# A nanobody against the repressor ArsD

The chosen site on ArsD, an arsenical resistance operon repressor from Syntrophothermus, posed a problem of mixed chemistry. Greasy side chains such as the target's Leu78, Tyr83 and Leu96 lay beside the positively charged Lys93 and Arg95, along a strand that offered backbone hydrogen bonds. A binder had to cover the nonpolar surface without stranding the polar groups.

The target sequence: MADEKVLVEVFDGKAVAIGCGCSAPCGSDEGCGADISWKEATEKLACDLSRTYGEKVEVKYVDTREKGIKAYPMIQRLAEVGYPFPIISIGGKPRLAGAIDVEQIQSMLDEVLSA

The starting nanobody: EVQLLESGGGLVQAGDSLRLSCAASGRTFSIYLMGWFRQAPGKEREFVAAINIRGGSTYYADSVKGRFTISRDNAKNTVYLQMNSLKPEDTAIYYCAAAEFDSDNLKHLDVVADYWGQGTQVTVSS

Structure prediction before any mutation:
Amino acid sequence: MADEKVLVEVFDGKAVAIGCGCSAPCGSDEGCGADISWKEATEKLACDLSRTYGEKVEVKYVDTREKGIKAYPMIQRLAEVGYPFPIISIGGKPRLAGAIDVEQIQSMLDEVLSA
Amino acid sequence: EVQLLESGGGLVQAGDSLRLSCAASGRTFSIYLMGWFRQAPGKEREFVAAINIRGGSTYYADSVKGRFTISRDNAKNTVYLQMNSLKPEDTAIYYCAAAEFDSDNLKHLDVVADYWGQGTQVTVSS
């Protein structure tokens, strides 16, 4: 029945690095210790979800600036009407925009996995 | 999954009030947004009102502000559209929509809606 991994995709589309609020220039490799990107937040999400769901869930970060948003027509439509990144898909369907809310994502995953 | 059942439509006179209901059944804990659209004959479906089920924030089309109120009853998994001061221009089939997508952007519920009701007719005679 549901024997495939459920894919959680975190789509990023902004050019501005999240957490680049220190006096160091953006784009510097020397971190200011407070730099947090949606890529890093996705890695943390992956750890959190692996702890709860093990091998049942896979988490993937997708930078739409690099991979071309045209490969993801629904994400493109959401961005065009003004939904903010990050946009999170679960099982190929967009479910959340604007934040990575681990508890909310877990609730959505529980629904998908119990189906 | 989730089924939406609208009720409360009918034929009324201009100036009257109606309350539409949309009852959600099935796996409703995944629903974050619900709202109403309407379609008059020969016109495109248009947004009327939406509510975030969890946070309670609402948004209304300009044509209905001050006259229509969307509300929710979480115990019944139902949203309501209270329609006051009805006008002949409000005549349409009213559709309930629901989304498993969470956002503060309620205006574009149609883009993210996962479920649609069959619609209920509202006719306002002059």

Numbering runs sequentially along each chain, without an antibody scheme. Every structure and binding change here was predicted by computer, and none was measured. Each step altered the baseline, meaning the best design up to that point.

## The target's strand and neighboring helices

The first step combined D102P and N105R in the binder's CDR3 loop. Asp102 had paired backbones with the target's Arg95, touched Leu96 and hydrogen-bonded to Gln104, while Asn105 had engaged Tyr83. Predicted binding was far weaker, and the model found no reliable placement. Proline lacks a backbone NH and may have spoiled the pairing, though the arginine could also have contributed.

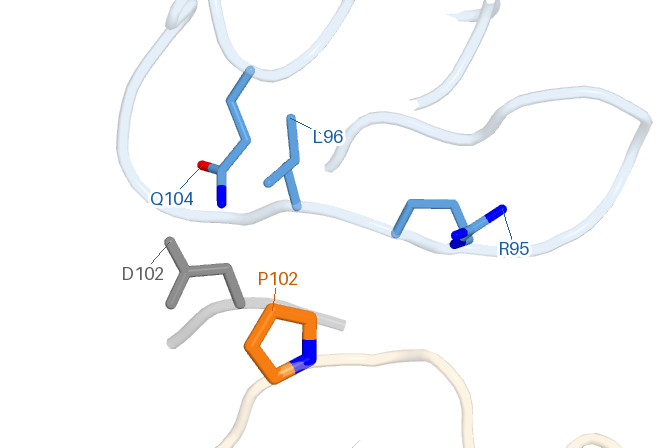
D102P beside the target's Arg95, Leu96 and Gln104, with the old side chain gray, the new one orange and target residues blue. Dashes in these pictures mark polar contacts in a single prediction; some don't hold up in repeat predictions, and the text doesn't count them.

Next came S30A and F101R. Ser30, in CDR1, had hydrogen-bonded to the target's Glu111, and Phe101 had occupied a pocket formed by Leu78, Tyr83 and the stretch from Pro94 to Ala97. The variant was a much poorer predicted binder, with no trustworthy pose. A positive charge probably suited neither that greasy hollow nor the adjacent Arg95.

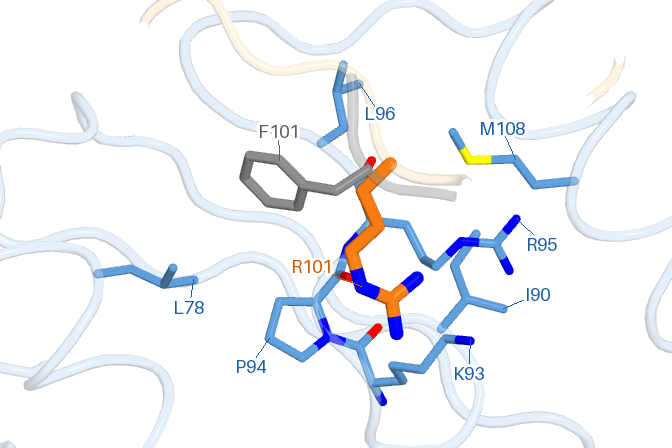
F101R, laid onto the earlier design's pose, near the target's Leu78, Lys93, Pro94, Arg95 and Leu96.

Y32E and E100V followed. The binder's Tyr32 had rested on the target's helix at Gln104 and Met108, and Glu100 had formed salt bridges with Lys93 and Arg95. Predicted binding weakened sharply. Glu32 hydrogen-bonded to Gln104 but left Met108, while Val100 only leaned on Arg95. Losing either the aromatic cover or the charge pairing could have been responsible.

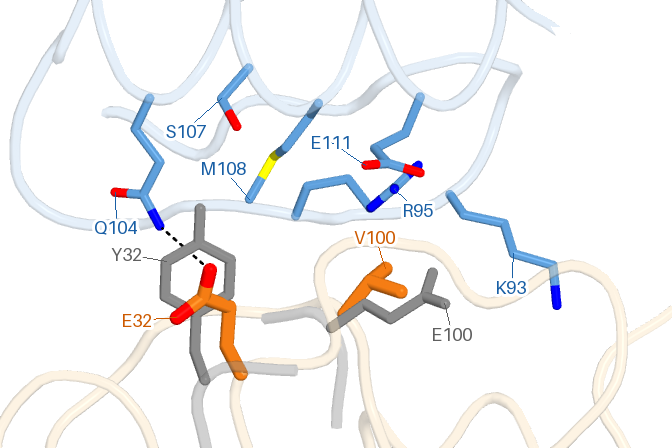
E100V and Y32E with the target's Lys93, Arg95, Gln104, Met108 and Glu111.

The fourth step paired F29V with F101Y. Phe29 had lain against the target's Glu111, and Phe101 in the pocket. This was a far poorer predicted binder, and its placement was uncertain. The pocket may have had no room or partner for tyrosine's hydroxyl, although that substitution was not tested alone.

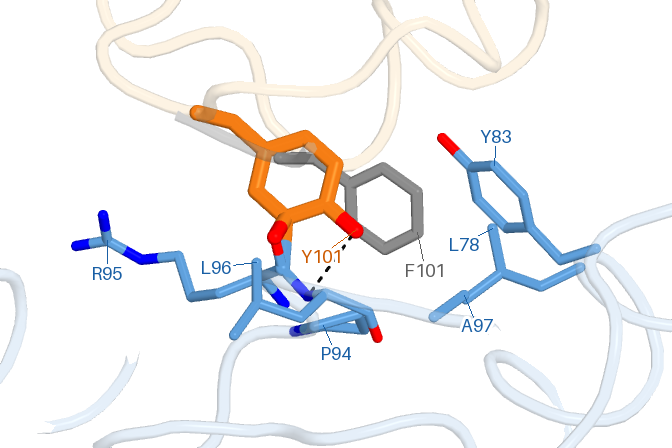
F101Y among the target's Leu78, Tyr83 and Pro94 to Ala97.

F101L and D102S then changed the pocket residue and its neighbor, which had touched the target's Arg95, Leu96 and Gln104. Predicted binding was stronger, and the pair entered the baseline. Leu101 kept most of the pocket but no longer reached Leu78 or Ala97. Ser102 retained the bond to Gln104 and paired backbones with Ala97 as well as Arg95, while Asn105 lost its backbone bond to Tyr83. A small, neutral side chain plausibly let the loop settle closer to the strand.

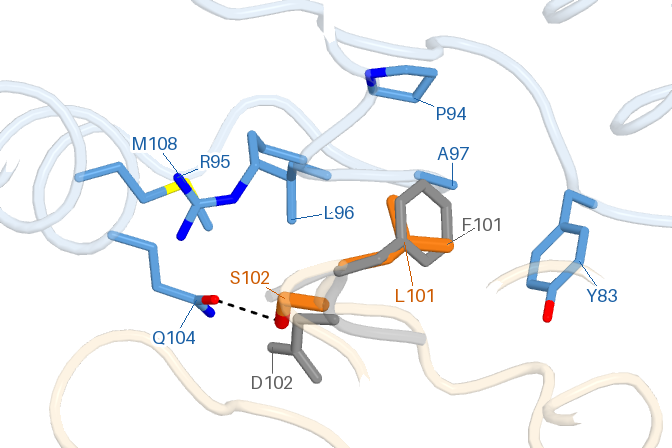
F101L and D102S with the target's Tyr83, Pro94 to Ala97 and Gln104.

## The target's loop around Tyr83

The sixth step introduced F29S and N105Y. Phe29 had touched the target's Glu111; Asn105 by now lay against Tyr83 and hydrogen-bonded to the Gly82 backbone. The result was a better predicted binder, and both substitutions were carried forward. Ser29 only grazed Glu111, but Tyr105 spread from Val81 to Pro84 and bonded to the Val81 backbone. The binder's Ser103 gained a hold on Ala97, while His108 gave up some contact. Tyrosine's broad ring and polar tip seemed the likelier source of the gain.

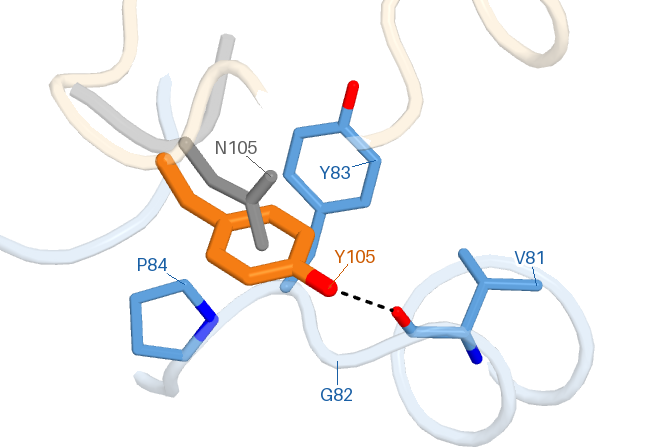
N105Y beside the target's Val81, Gly82, Tyr83 and Pro84.

E100D and Y105L came next, replacing the glutamate paired with the target's Lys93 and the tyrosine covering its loop. Predicted binding was weaker. Asp100 preserved the glutamate's contacts, but Leu105 reached only Gly82 and Tyr83, and Ser103 let go of Ala97. The lost ring and hydrogen bond offered the readier explanation.

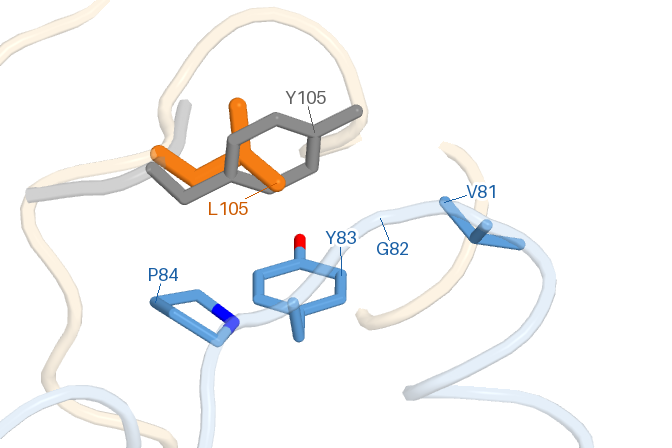
Y105L beside the target's loop from Val81 to Pro84.

Y32W and Y105F exchanged the tyrosines that had covered the target's Gln104 and Met108 and its loop around Tyr83. Predicted binding fell steeply. Trp32 shifted to Ser107 and Met108, and Phe105 turned up in the pocket that residue 101 had filled. That suggested a rearranged interface, which either the bulkier tryptophan or the missing hydroxyl might have caused.

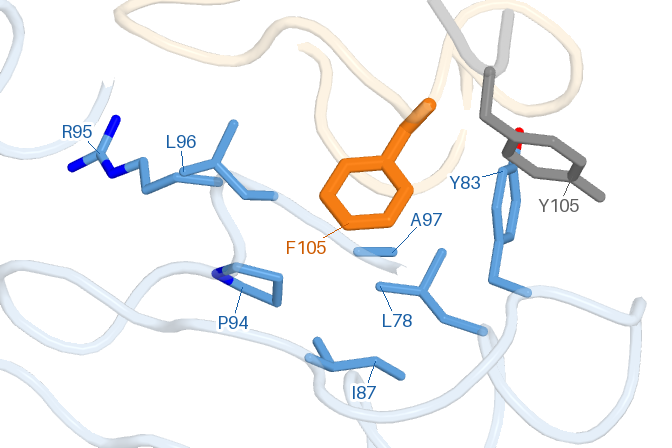
Y105F, with the old binder laid onto the new pose, among the target's Leu78, Tyr83 and Pro94 to Ala97.

The ninth step joined Y105D to L109I. Tyr105 had spanned the target's loop, whereas Leu109 had merely brushed Tyr83. This made a poorer predicted binder. Ile109 stayed just as marginal, and Asp105 touched only Tyr83. A short acid probably could neither cover the loop nor bond to its backbone carbonyls.

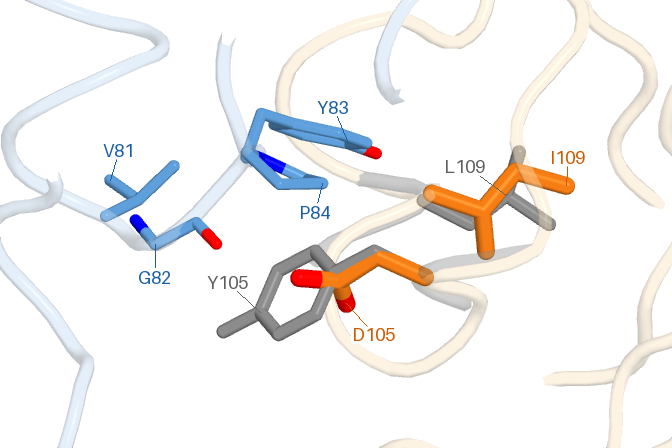
Y105D and L109I near the target's Val81, Gly82, Tyr83 and Pro84.

## The pocket and its rim

I53L and L101F altered a CDR2 residue with no lasting target contact and the leucine lying against the target's Tyr83 and Pro94 to Leu96. Predicted binding was about the same, so the baseline stood. Leu53 stayed clear of the target. Phe101 regained Leu78 and Ala97, but Glu100 stopped resting on Arg95, perhaps offsetting the fuller pocket.

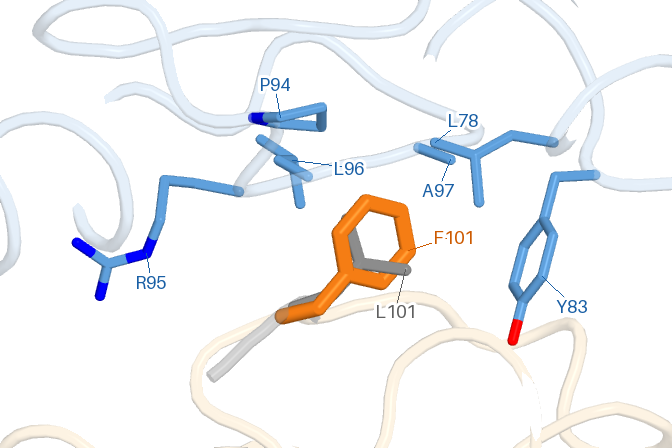
L101F among the target's Leu78, Tyr83 and Pro94 to Ala97.

The pocket substitution L101F was then paired with K107G, at a lysine that had made no steady contact. Predicted binding hardly moved. Gly107 was equally detached, and Phe101 made the same trade. Since both pocket residues seemed to serve, the gain in the fifth step probably owed more to Ser102.

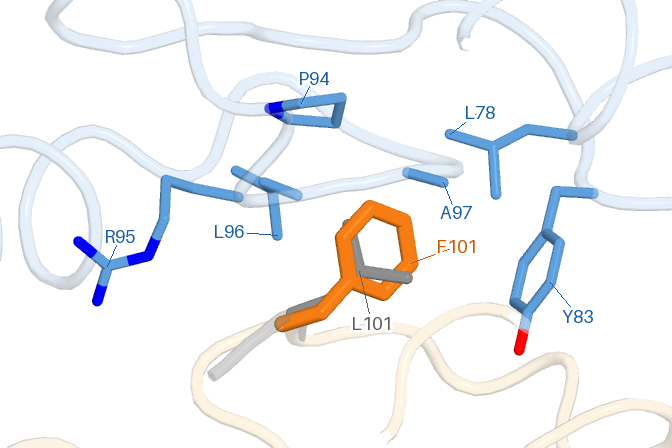
L101F with the target's Leu78, Tyr83, Arg95 and Leu96.

S30A and V111A trimmed a serine that now only skimmed the target's Arg95 and Glu111, and a valine resting on Arg77 and Val81. The variant was a comparable predicted binder and was not kept. Ala30 remained peripheral, and Ala111 scarcely reached Val81, so this rim contact apparently mattered little. The tolerated Ala30 also pointed to Arg101 as the trouble in the second step.

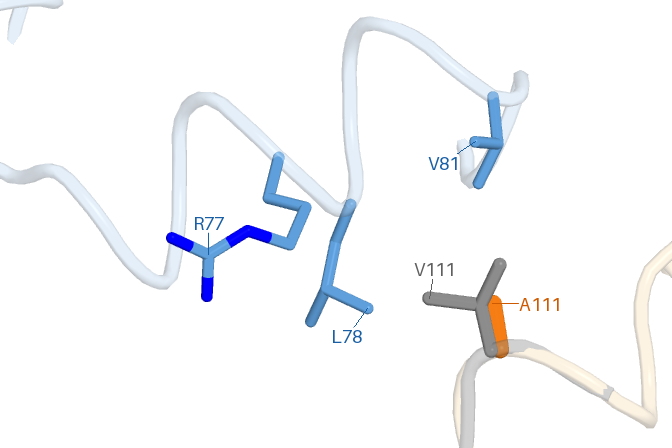
V111A beside the target's Arg77, Leu78 and Val81.

S102I and D114N replaced the serine bonded to the target's strand and Gln104, and the aspartate paired with Lys93. Predicted binding was much weaker. Ile102 kept the backbone pairing and touched Leu96, Gln104 and Met108, but lost the hydrogen bond to Gln104. Asn114 disengaged, and Ser103 no longer rested against Ala97. Branched bulk may have crowded the loop, though the salt bridge vanished too.

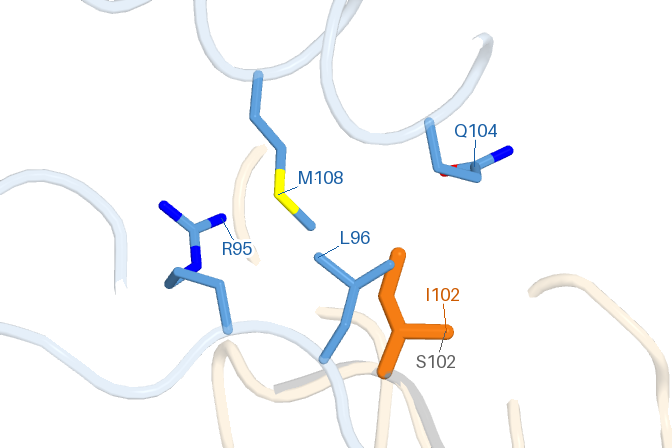
S102I with the target's Arg95, Leu96, Gln104 and Met108.

L101F with D114F changed the pocket leucine and that same partner of the target's Lys93. Predicted binding held level, leaving the baseline in place. Phe101 filled the pocket as before, and Phe114 made no lasting contact. The salt bridge thus looked dispensable, which cast more suspicion on Ile102 in the preceding step.

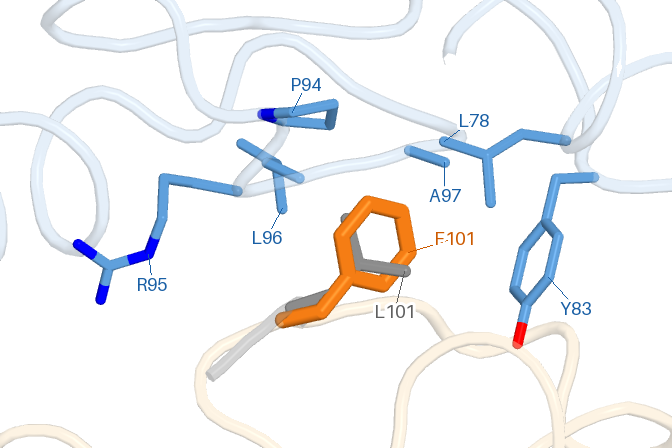
L101F in the pocket lined by the target's Leu78, Tyr83 and Pro94 to Ala97.

L101R and V111L changed the pocket leucine and the valine lying on the target's Arg77 and Val81. The result was a far poorer predicted binder that the model could not place reliably. As in the second step, a charge in the nonpolar pocket was the likely cause.

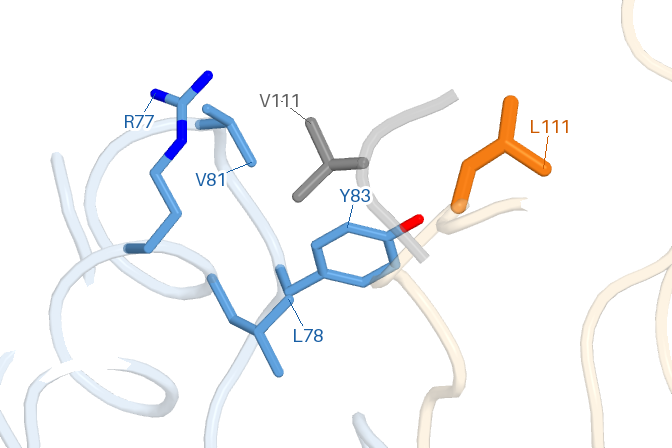
V111L, laid onto the earlier design's pose, near the target's Arg77, Leu78, Val81 and Tyr83.

S29N and V111I altered the serine grazing the target's Glu111 and the same rim valine. Predicted binding was essentially unchanged, and neither was adopted. Asn29 and Ile111 reproduced the old contacts, so there was apparently little to gain or lose.

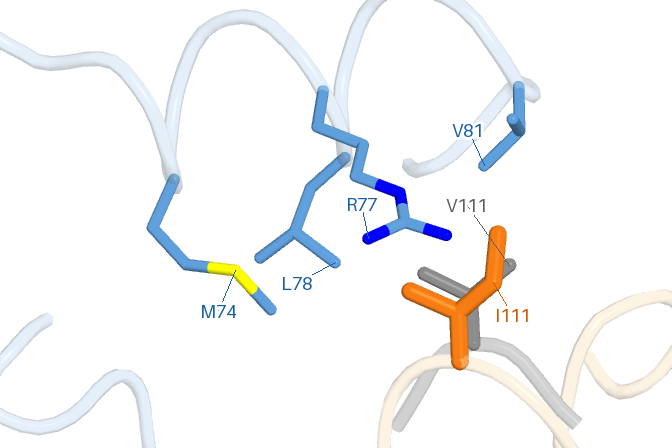
V111I beside the target's Met74, Arg77, Leu78 and Val81.

## The whole interface

The best design came from the sixth step and carried F29S, F101L, D102S and N105Y. It was a far better predicted binder than the start, with a confidently modelled interface.

Its sequence: EVQLLESGGGLVQAGDSLRLSCAASGRTSSIYLMGWFRQAPGKEREFVAAINIRGGSTYYADSVKGRFTISRDNAKNTVYLQMNSLKPEDTAIYYCAAAELSSDYLKHLDVVADYWGQGTQVTVSS

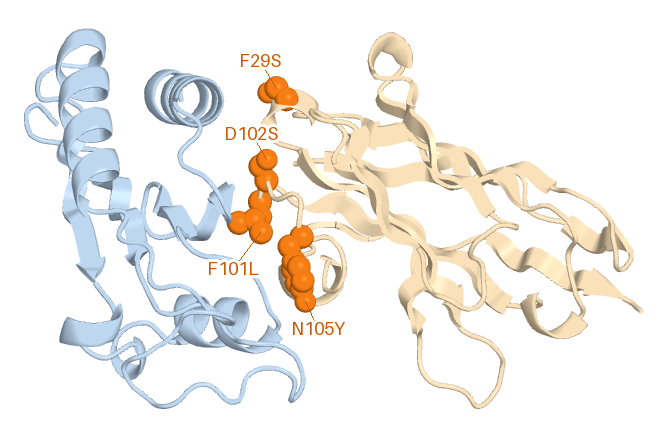
The final complex, with the target pale blue, the binder pale orange and side chains that differ from the start as orange spheres.

The predictions favored an interface carried mainly by CDR3: leucine or phenylalanine at binder position 101 for the pocket, a small polar serine at 102 along the target's strand, and tyrosine at 105 across the loop around Tyr83. They also supported keeping an acid at 100 beside Lys93 and tyrosine at 32 over Met108, while positions 29, 30, 111 and 114 allowed some latitude. Although substitutions always came in pairs, the predictions argued against arginine or tyrosine at 101, proline or branched bulk at 102, and giving up the ring or hydroxyl of Tyr105.